The starting design is a 65-residue minibinder whose three helices and one connecting loop rest against a Pseudoalteromonas protein containing an antitoxin Xre/MbcA/ParS-like toxin-binding domain. All structures and binding outcomes here are computed predictions, not laboratory measurements.

Target: MVYTTDNYFINIISNGQLISSSNPLAEIDVIHFGIDIKSTEQLMSVLGWDIQNFAQAIGTNVKTLGLYKKESRRLSITLSENAIELAKIASICMAYFKSKEYWNIWLDNPNSQFDNKAPRAFIGLIKGRELIYKTVQSLNLNKP

Starting design: HLSPEERALLELAKKILAKIREEIRKGSGIPPSEIADNMASGLSESQRERARELMFAVHEELRRQ

Structure prediction before any mutation:
Amino acid sequence: MVYTTDNYFINIISNGQLISSSNPLAEIDVIHFGIDIKSTEQLMSVLGWDIQNFAQAIGTNVKTLGLYKKESRRLSITLSENAIELAKIASICMAYFKSKEYWNIWLDNPNSQFDNKAPRAFIGLIKGRELIYKTVQSLNLNKP
Amino acid sequence: HLSPEERALLELAKKILAKIREEIRKGSGIPPSEIADNMASGLSESQRERARELMFAVHEELRRQ
Repeated sequence: MVYTTDNYFINIISNGQLISSSNPLAEIDVIHFGIDIKSTEQLMSVLGWDIQNFAQAIGTNVKTLGLYKKESRRLSITLSENAIELAKIASICMAYFKSKEYWNIWLDNPNSQFDNKAPRAFIGLIKGRELIYKTVQSLNLNKP
Repeated sequence: HLSPEERALLELAKKILAKIREEIRKGSGIPPSEIADNMASGLSESQRERARELMFAVHEELRRQ
């Protein structure tokens, strides 16, 4: 498994249509068109997540994602937006943790900055993703 | 049955994971990969790879509980 910090996750979830420097209108167009389910499966694979963790992270459940897959539908606007935001958080976190395995260890373990809960418990909320982003960004800037 | 070498690597992997979890809980800012590299610095490349594999497997087992 190879990770890059700039475009890897954004490119995967957008099926090659976006990079980290893409302008906001290009991102909006991808969101309106809808993220395809195969792109979500690829993102899950490179993150090392099961369907339940992924569904939670984008604000839905396994049953709903299953229906999208069964019907070969593109995700709704809201789910597509959340999937892109997840890819952005993954890019920041991988720059710090270096691997999906170390990021998953961090996500799964109680952390004083997250009310002594695992950060994964918050990743499905906009504010939770903001806290994860700010925490990891601070870790990058203050590395010992 | 694990060989003596693999058993030693497993015990090291458990110690590394425990240290990583402690530093995460504290919010210390030490990258987990650096903790692992430092604690395995006396091992060969292949032994370090195996210790990491064992550590990740231990984590996955704990996550499923």

On binder helix 1, Ile24 nestles against target Ile105, Trp106, Asn109 and Asn111, while Arg21 and Arg25 supply hydrogen bonds. The following loop meets target Tyr96, and helices 2 and 3 both contact target Tyr102. Each design below mutates the template, meaning the best binder so far.

## Design 1

Problem: Does R52K hurt predicted binding?

Solution: No, it is essentially unchanged. Arginine and lysine are both positive, and either only grazes target Tyr102 from helix 3. The template stays.

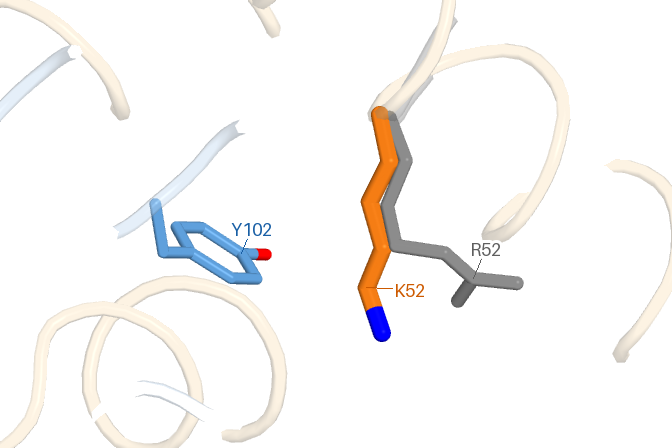
R52K near target Tyr102, with the old side chain gray, the new one orange and the target's residues blue. Each close-up shows one of several predicted models, with close polar atoms joined by dashes; the text follows the consensus of the predictions, so the two can differ.

## Design 2

Problem: Would R21Y/R25K be predicted to mature affinity?

Solution: No, predicted affinity erodes. Binder Tyr21 touches target Ile105 and Asn109 but lacks arginine's hydrogen bond, and position 25 loses its backbone bonds to target Ser112. Contacts elsewhere rearrange, suggesting a shifted fit. Neither mutation is kept.

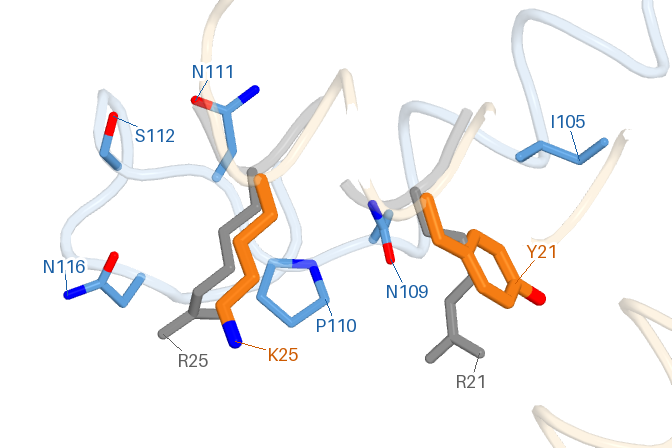
R21Y/R25K beside target Ile105, Asn109 and Ser112.

## Design 3

Problem: If we introduce I24F/K26D, should we expect improvement?

Solution: No, expect a decline. Binder Phe24 reaches target Phe97, while position 26 loses a faint contact with target Ser112. Binder Pro31 and Ser33 part from target Tyr96 and Tyr102, perhaps displaced by the larger ring, though neither mutation is tested alone. The template stands.

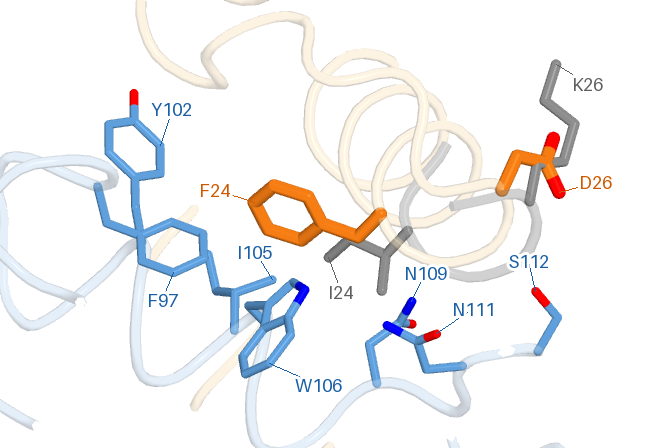
I24F/K26D with target Phe97, Ile105, Trp106 and Ser112.

## Design 4

Problem: Is the E34D variant predicted to be the better binder?

Solution: No, it is predicted comparable and is set aside. Binder Glu34, on helix 2, only brushes target Lys143, so the shorter acid probably has little to lose.

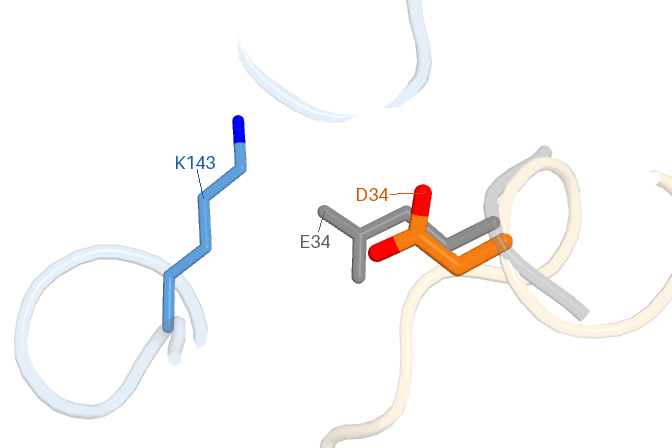
E34D near target Lys143.

## Design 5

Problem: Good or bad for predicted binding: R21D/R25Y?

Solution: Very bad, so the template stays. The contacts do not explain this: hydrogen bonds to target Asn109 and Ser112 persist, and binder Tyr25 adds packing and a bond to target Asn116. Removing two positive charges from helix 1 while adding a negative one may matter.

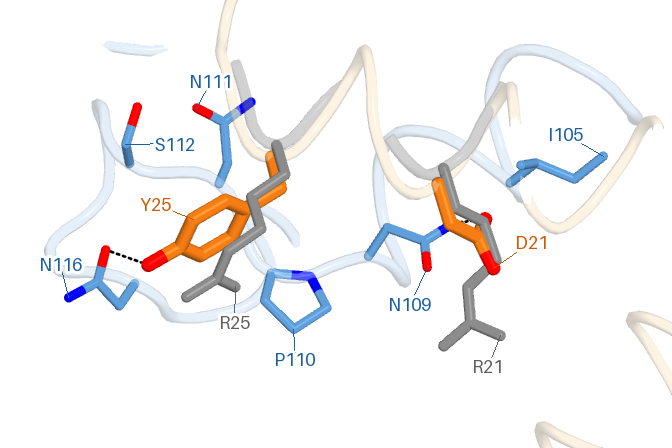
R21D/R25Y with target Asn109, Ser112 and Asn116.

## Design 6

Problem: Does R21K/E34I/R52Y/M55Q hurt predicted binding?

Solution: Yes, severely. Binder Lys21 lacks the hydrogen bond to target Asn109, and Gln55 trades packing against target Tyr102 for a hydrogen bond. Binder Ile34 has no lasting partner, and Tyr52 bonds to target Ser99. Lost nonpolar packing may contribute, but the four effects cannot be separated. None is kept.

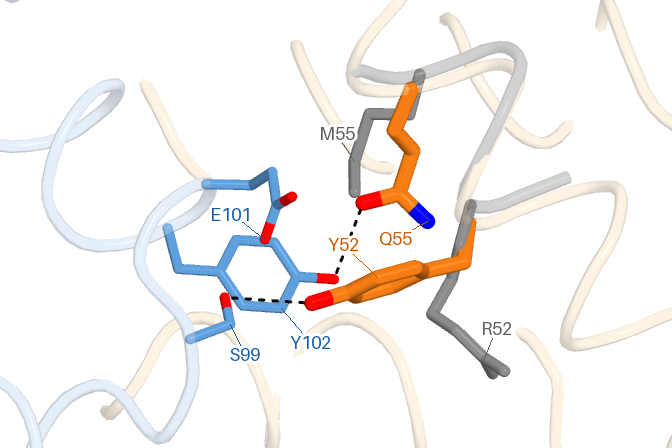
R52Y/M55Q beside target Ser99, Glu101 and Tyr102.

## Design 7

Problem: Would K26Y/S33Q/E34K/R52H count as affinity maturation?

Solution: No, modelled affinity falls, and the template remains. Binder Gln33 meets target Tyr102 as serine does, and the other three positions make little or no contact before or after. The contacts offer no clear cause.

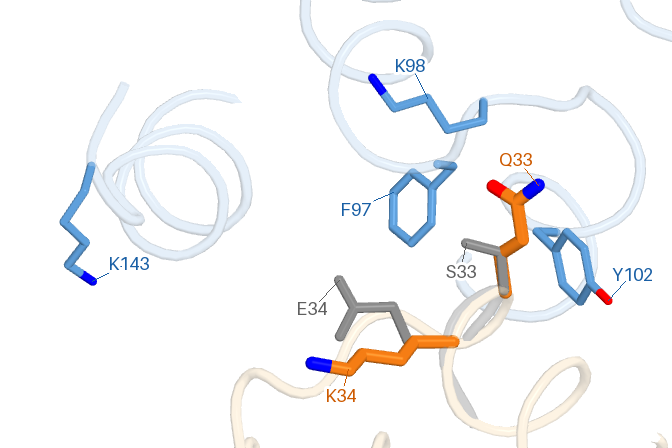
S33Q/E34K near target Phe97, Lys98, Tyr102 and Lys143.

## Design 8

Problem: Should we expect I24K to improve the binder?

Solution: No, expect a steep decline. The variant cannot be placed reliably on the target, so its contacts are unknown. Binder Ile24 lies against target Ile105 and Trp106, a nonpolar surface that probably cannot repay the cost of stripping water from a charged lysine. Isoleucine stays.

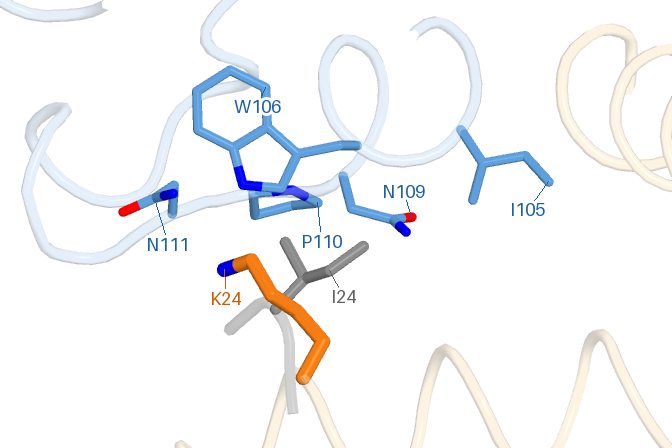
I24K with target Ile105, Trp106, Asn109 and Asn111.

## Design 9

Problem: Is I20S/P32A/S33T/E34D predicted to bind better?

Solution: No, it is predicted far worse, lacks a dependable bound structure and is discarded. In the template, binder Pro32 presses against target Phe97 and Tyr102, and Ile20 skims the same area. Since E34D alone is neutral, suspicion falls on the others, plausibly through lost packing at the interface or within the binder.

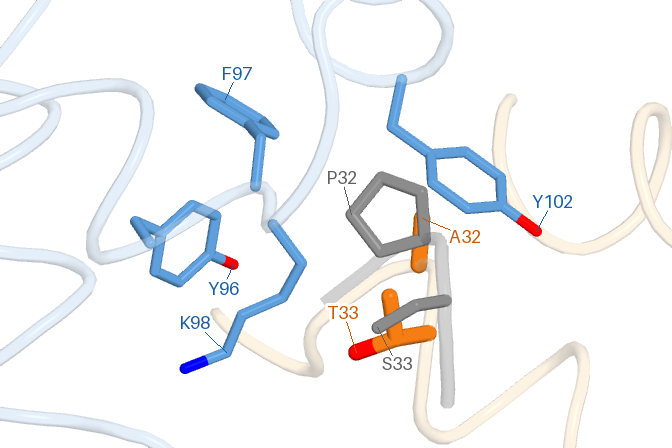
P32A/S33T overlaid on the template's pose, near target Phe97 and Tyr102.

## Design 10

Problem: Is M55Y good or bad for modelled binding?

Solution: Very bad. On helix 3, Tyr55 still contacts target Tyr102 and even adds a hydrogen bond, so the contacts leave the drop unexplained. Flexible, nonpolar methionine may fit where a rigid ring does not, and it is retained.

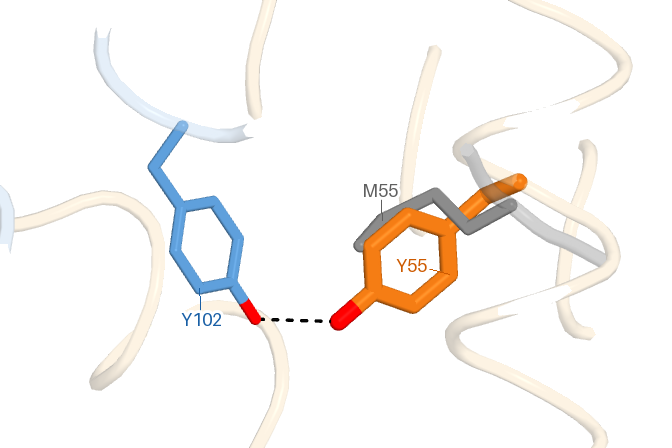
M55Y beside target Tyr102.

## Design 11

Problem: Does R63F weaken predicted binding?

Solution: No, it is about the same. Near the end of helix 3, phenylalanine still leans on target Asp108 but gives up the salt bridge to target Asp50, suggesting that this charge pair contributes little. The template is unchanged.

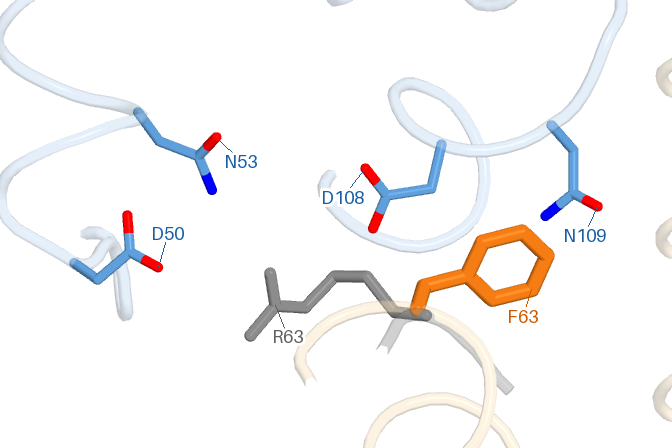
R63F with target Asp50 and Asp108.

## Design 12

Problem: Would I30T/S33Y be considered affinity-maturing?

Solution: Yes, predicted affinity rises, and this becomes the template. Where binder Ser33 meets only target Tyr102, tyrosine's broad ring also reaches target Phe97 and Lys98. Loop position 30 remains marginal, and binder Arg63 loses its salt bridge. Wider packing is the likely benefit, though Y33's share cannot be separated from that of I30T.

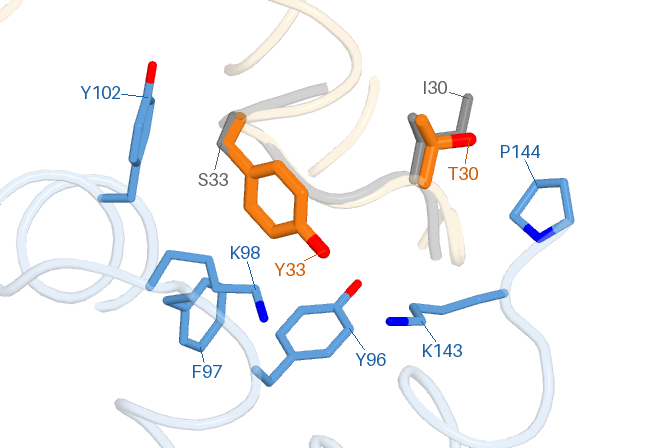
I30T/S33Y with target Phe97, Lys98, Tyr102 and Pro144.

## Design 13

Problem: If we introduce G29A, should binding improve?

Solution: Yes, improvement is expected. The binder loop keeps its backbone hydrogen bond to target Tyr96, and the added methyl group meets target Leu139 and Asn142. It probably fills a small gap and may also stiffen the loop. Although binder Ile24 slips off target Asn109, G29A joins the template.

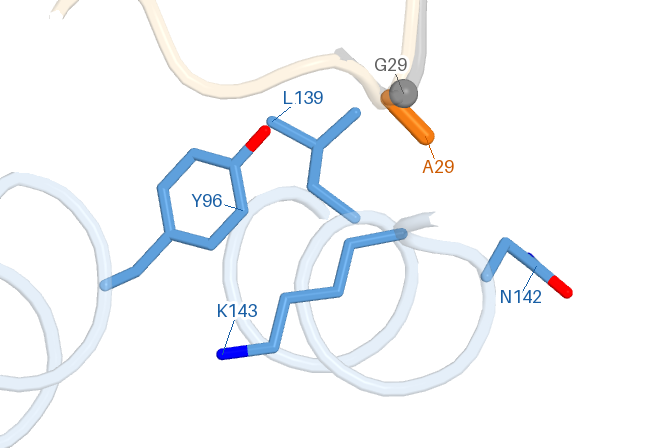
G29A beside target Tyr96, Leu139 and Asn142.

## Design 14

Problem: Is R21P/R25W/R52F/H59Q predicted to make a better binder?

Solution: No, it is predicted far worse, with no trustworthy placement on the target. Proline may disrupt helix 1, and replacing binder His59 risks its packing against target Ile105 and hydrogen bond to target Asp108. No single cause can be assigned, and the template holds.

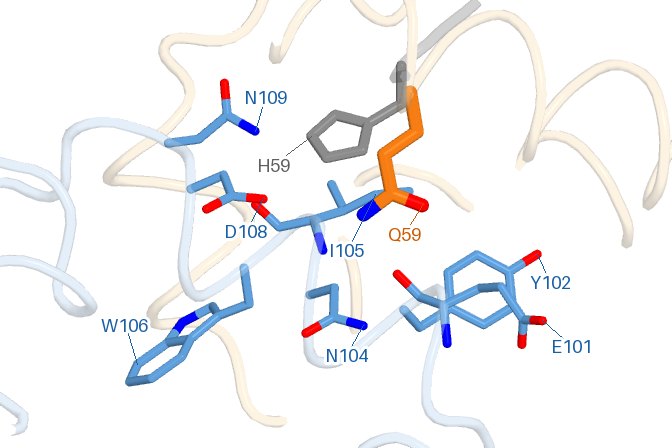
H59Q overlaid on the template's pose, near target Ile105 and Asp108.

## Design 15

Problem: Good or bad for computed binding: A29G/Y33A?

Solution: Very bad. Binder Gly29 keeps its backbone bond but leaves target Leu139 and Asn142, while binder Ala33 reaches target Tyr102 but not Phe97 or Lys98. Binder Pro31 also loses target Lys143. This packing appears to matter collectively, and both mutations are dropped.

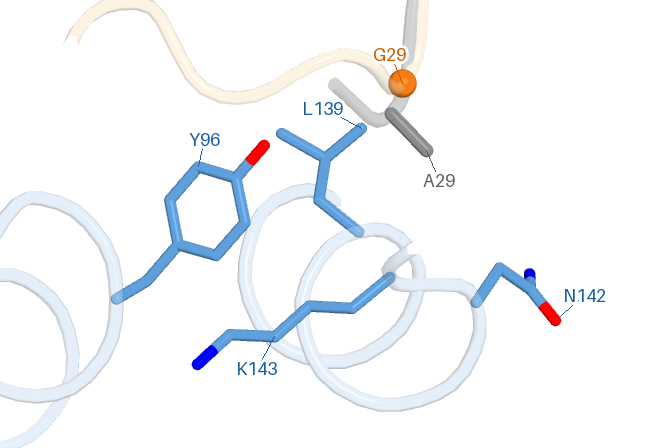
A29G with target Tyr96, Leu139, Asn142 and Lys143.

## Design 16

Problem: Does K15I/T30M/A36F/R52E hurt predicted binding?

Solution: No, it helps, and all four are kept. The longer binder Met30 settles against target Pro144, and binder Glu52 turns a glancing contact with target Tyr102 into packing and a hydrogen bond. Binder Ile15 has no stable target contact and Phe36 only a faint one. Positions 30 and 52 are plausible contributors, but neither is isolated.

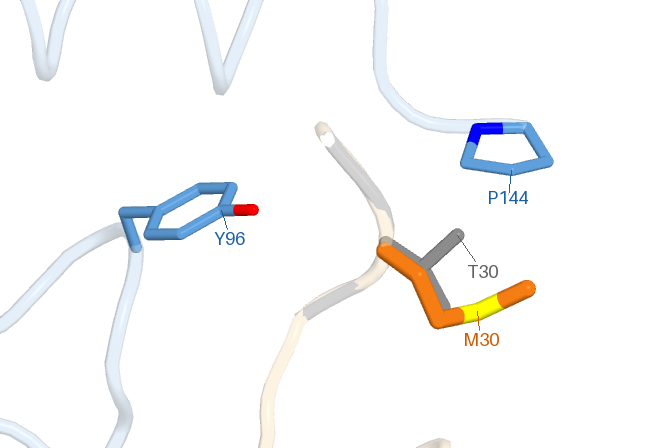
T30M near target Tyr96 and Pro144.

## What the target wants

Design 16 is the best overall and is predicted to bind far better than the start. It carries K15I/G29A/I30M/S33Y/A36F/R52E.

Final design: HLSPEERALLELAKIILAKIREEIRKGSAMPPYEIFDNMASGLSESQRERAEELMFAVHEELRRQ

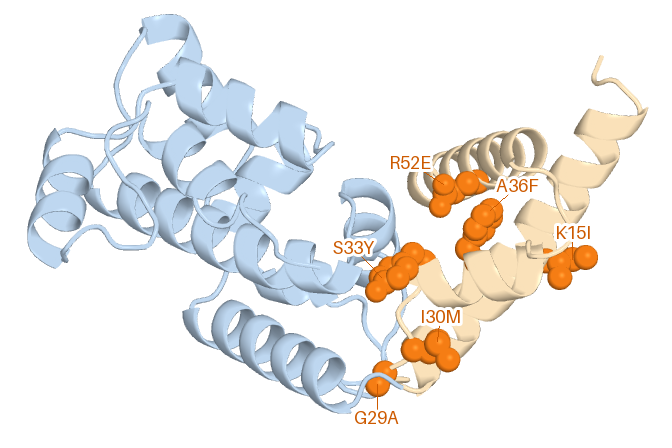
The final complex, with the target pale blue, the binder pale orange and side chains that differ from the start as orange spheres.

The predictions favor close nonpolar packing over target Phe97, Tyr102, Ile105 and Trp106. On the binder, that means isoleucine at 24 and methionine at 55, supported by Pro32, Phe56 and His59, whose individual roles are untested. They also favor alanine over glycine at 29, and keeping the arginine pair at 21 and 25 beside target Asn109 and Ser112. On the evidence of combined mutations, a broad aromatic at 33, a long nonpolar side chain at 30 and a hydrogen-bond acceptor such as glutamate at 52 appear useful.

Binder positions 34 and 63 tolerate the single mutations tried. The predictions argue against lysine at 24, tyrosine at 55, shrinking 29 and 33 together, and probably proline within helix 1. An extra hydrogen bond does not by itself promise better predicted binding.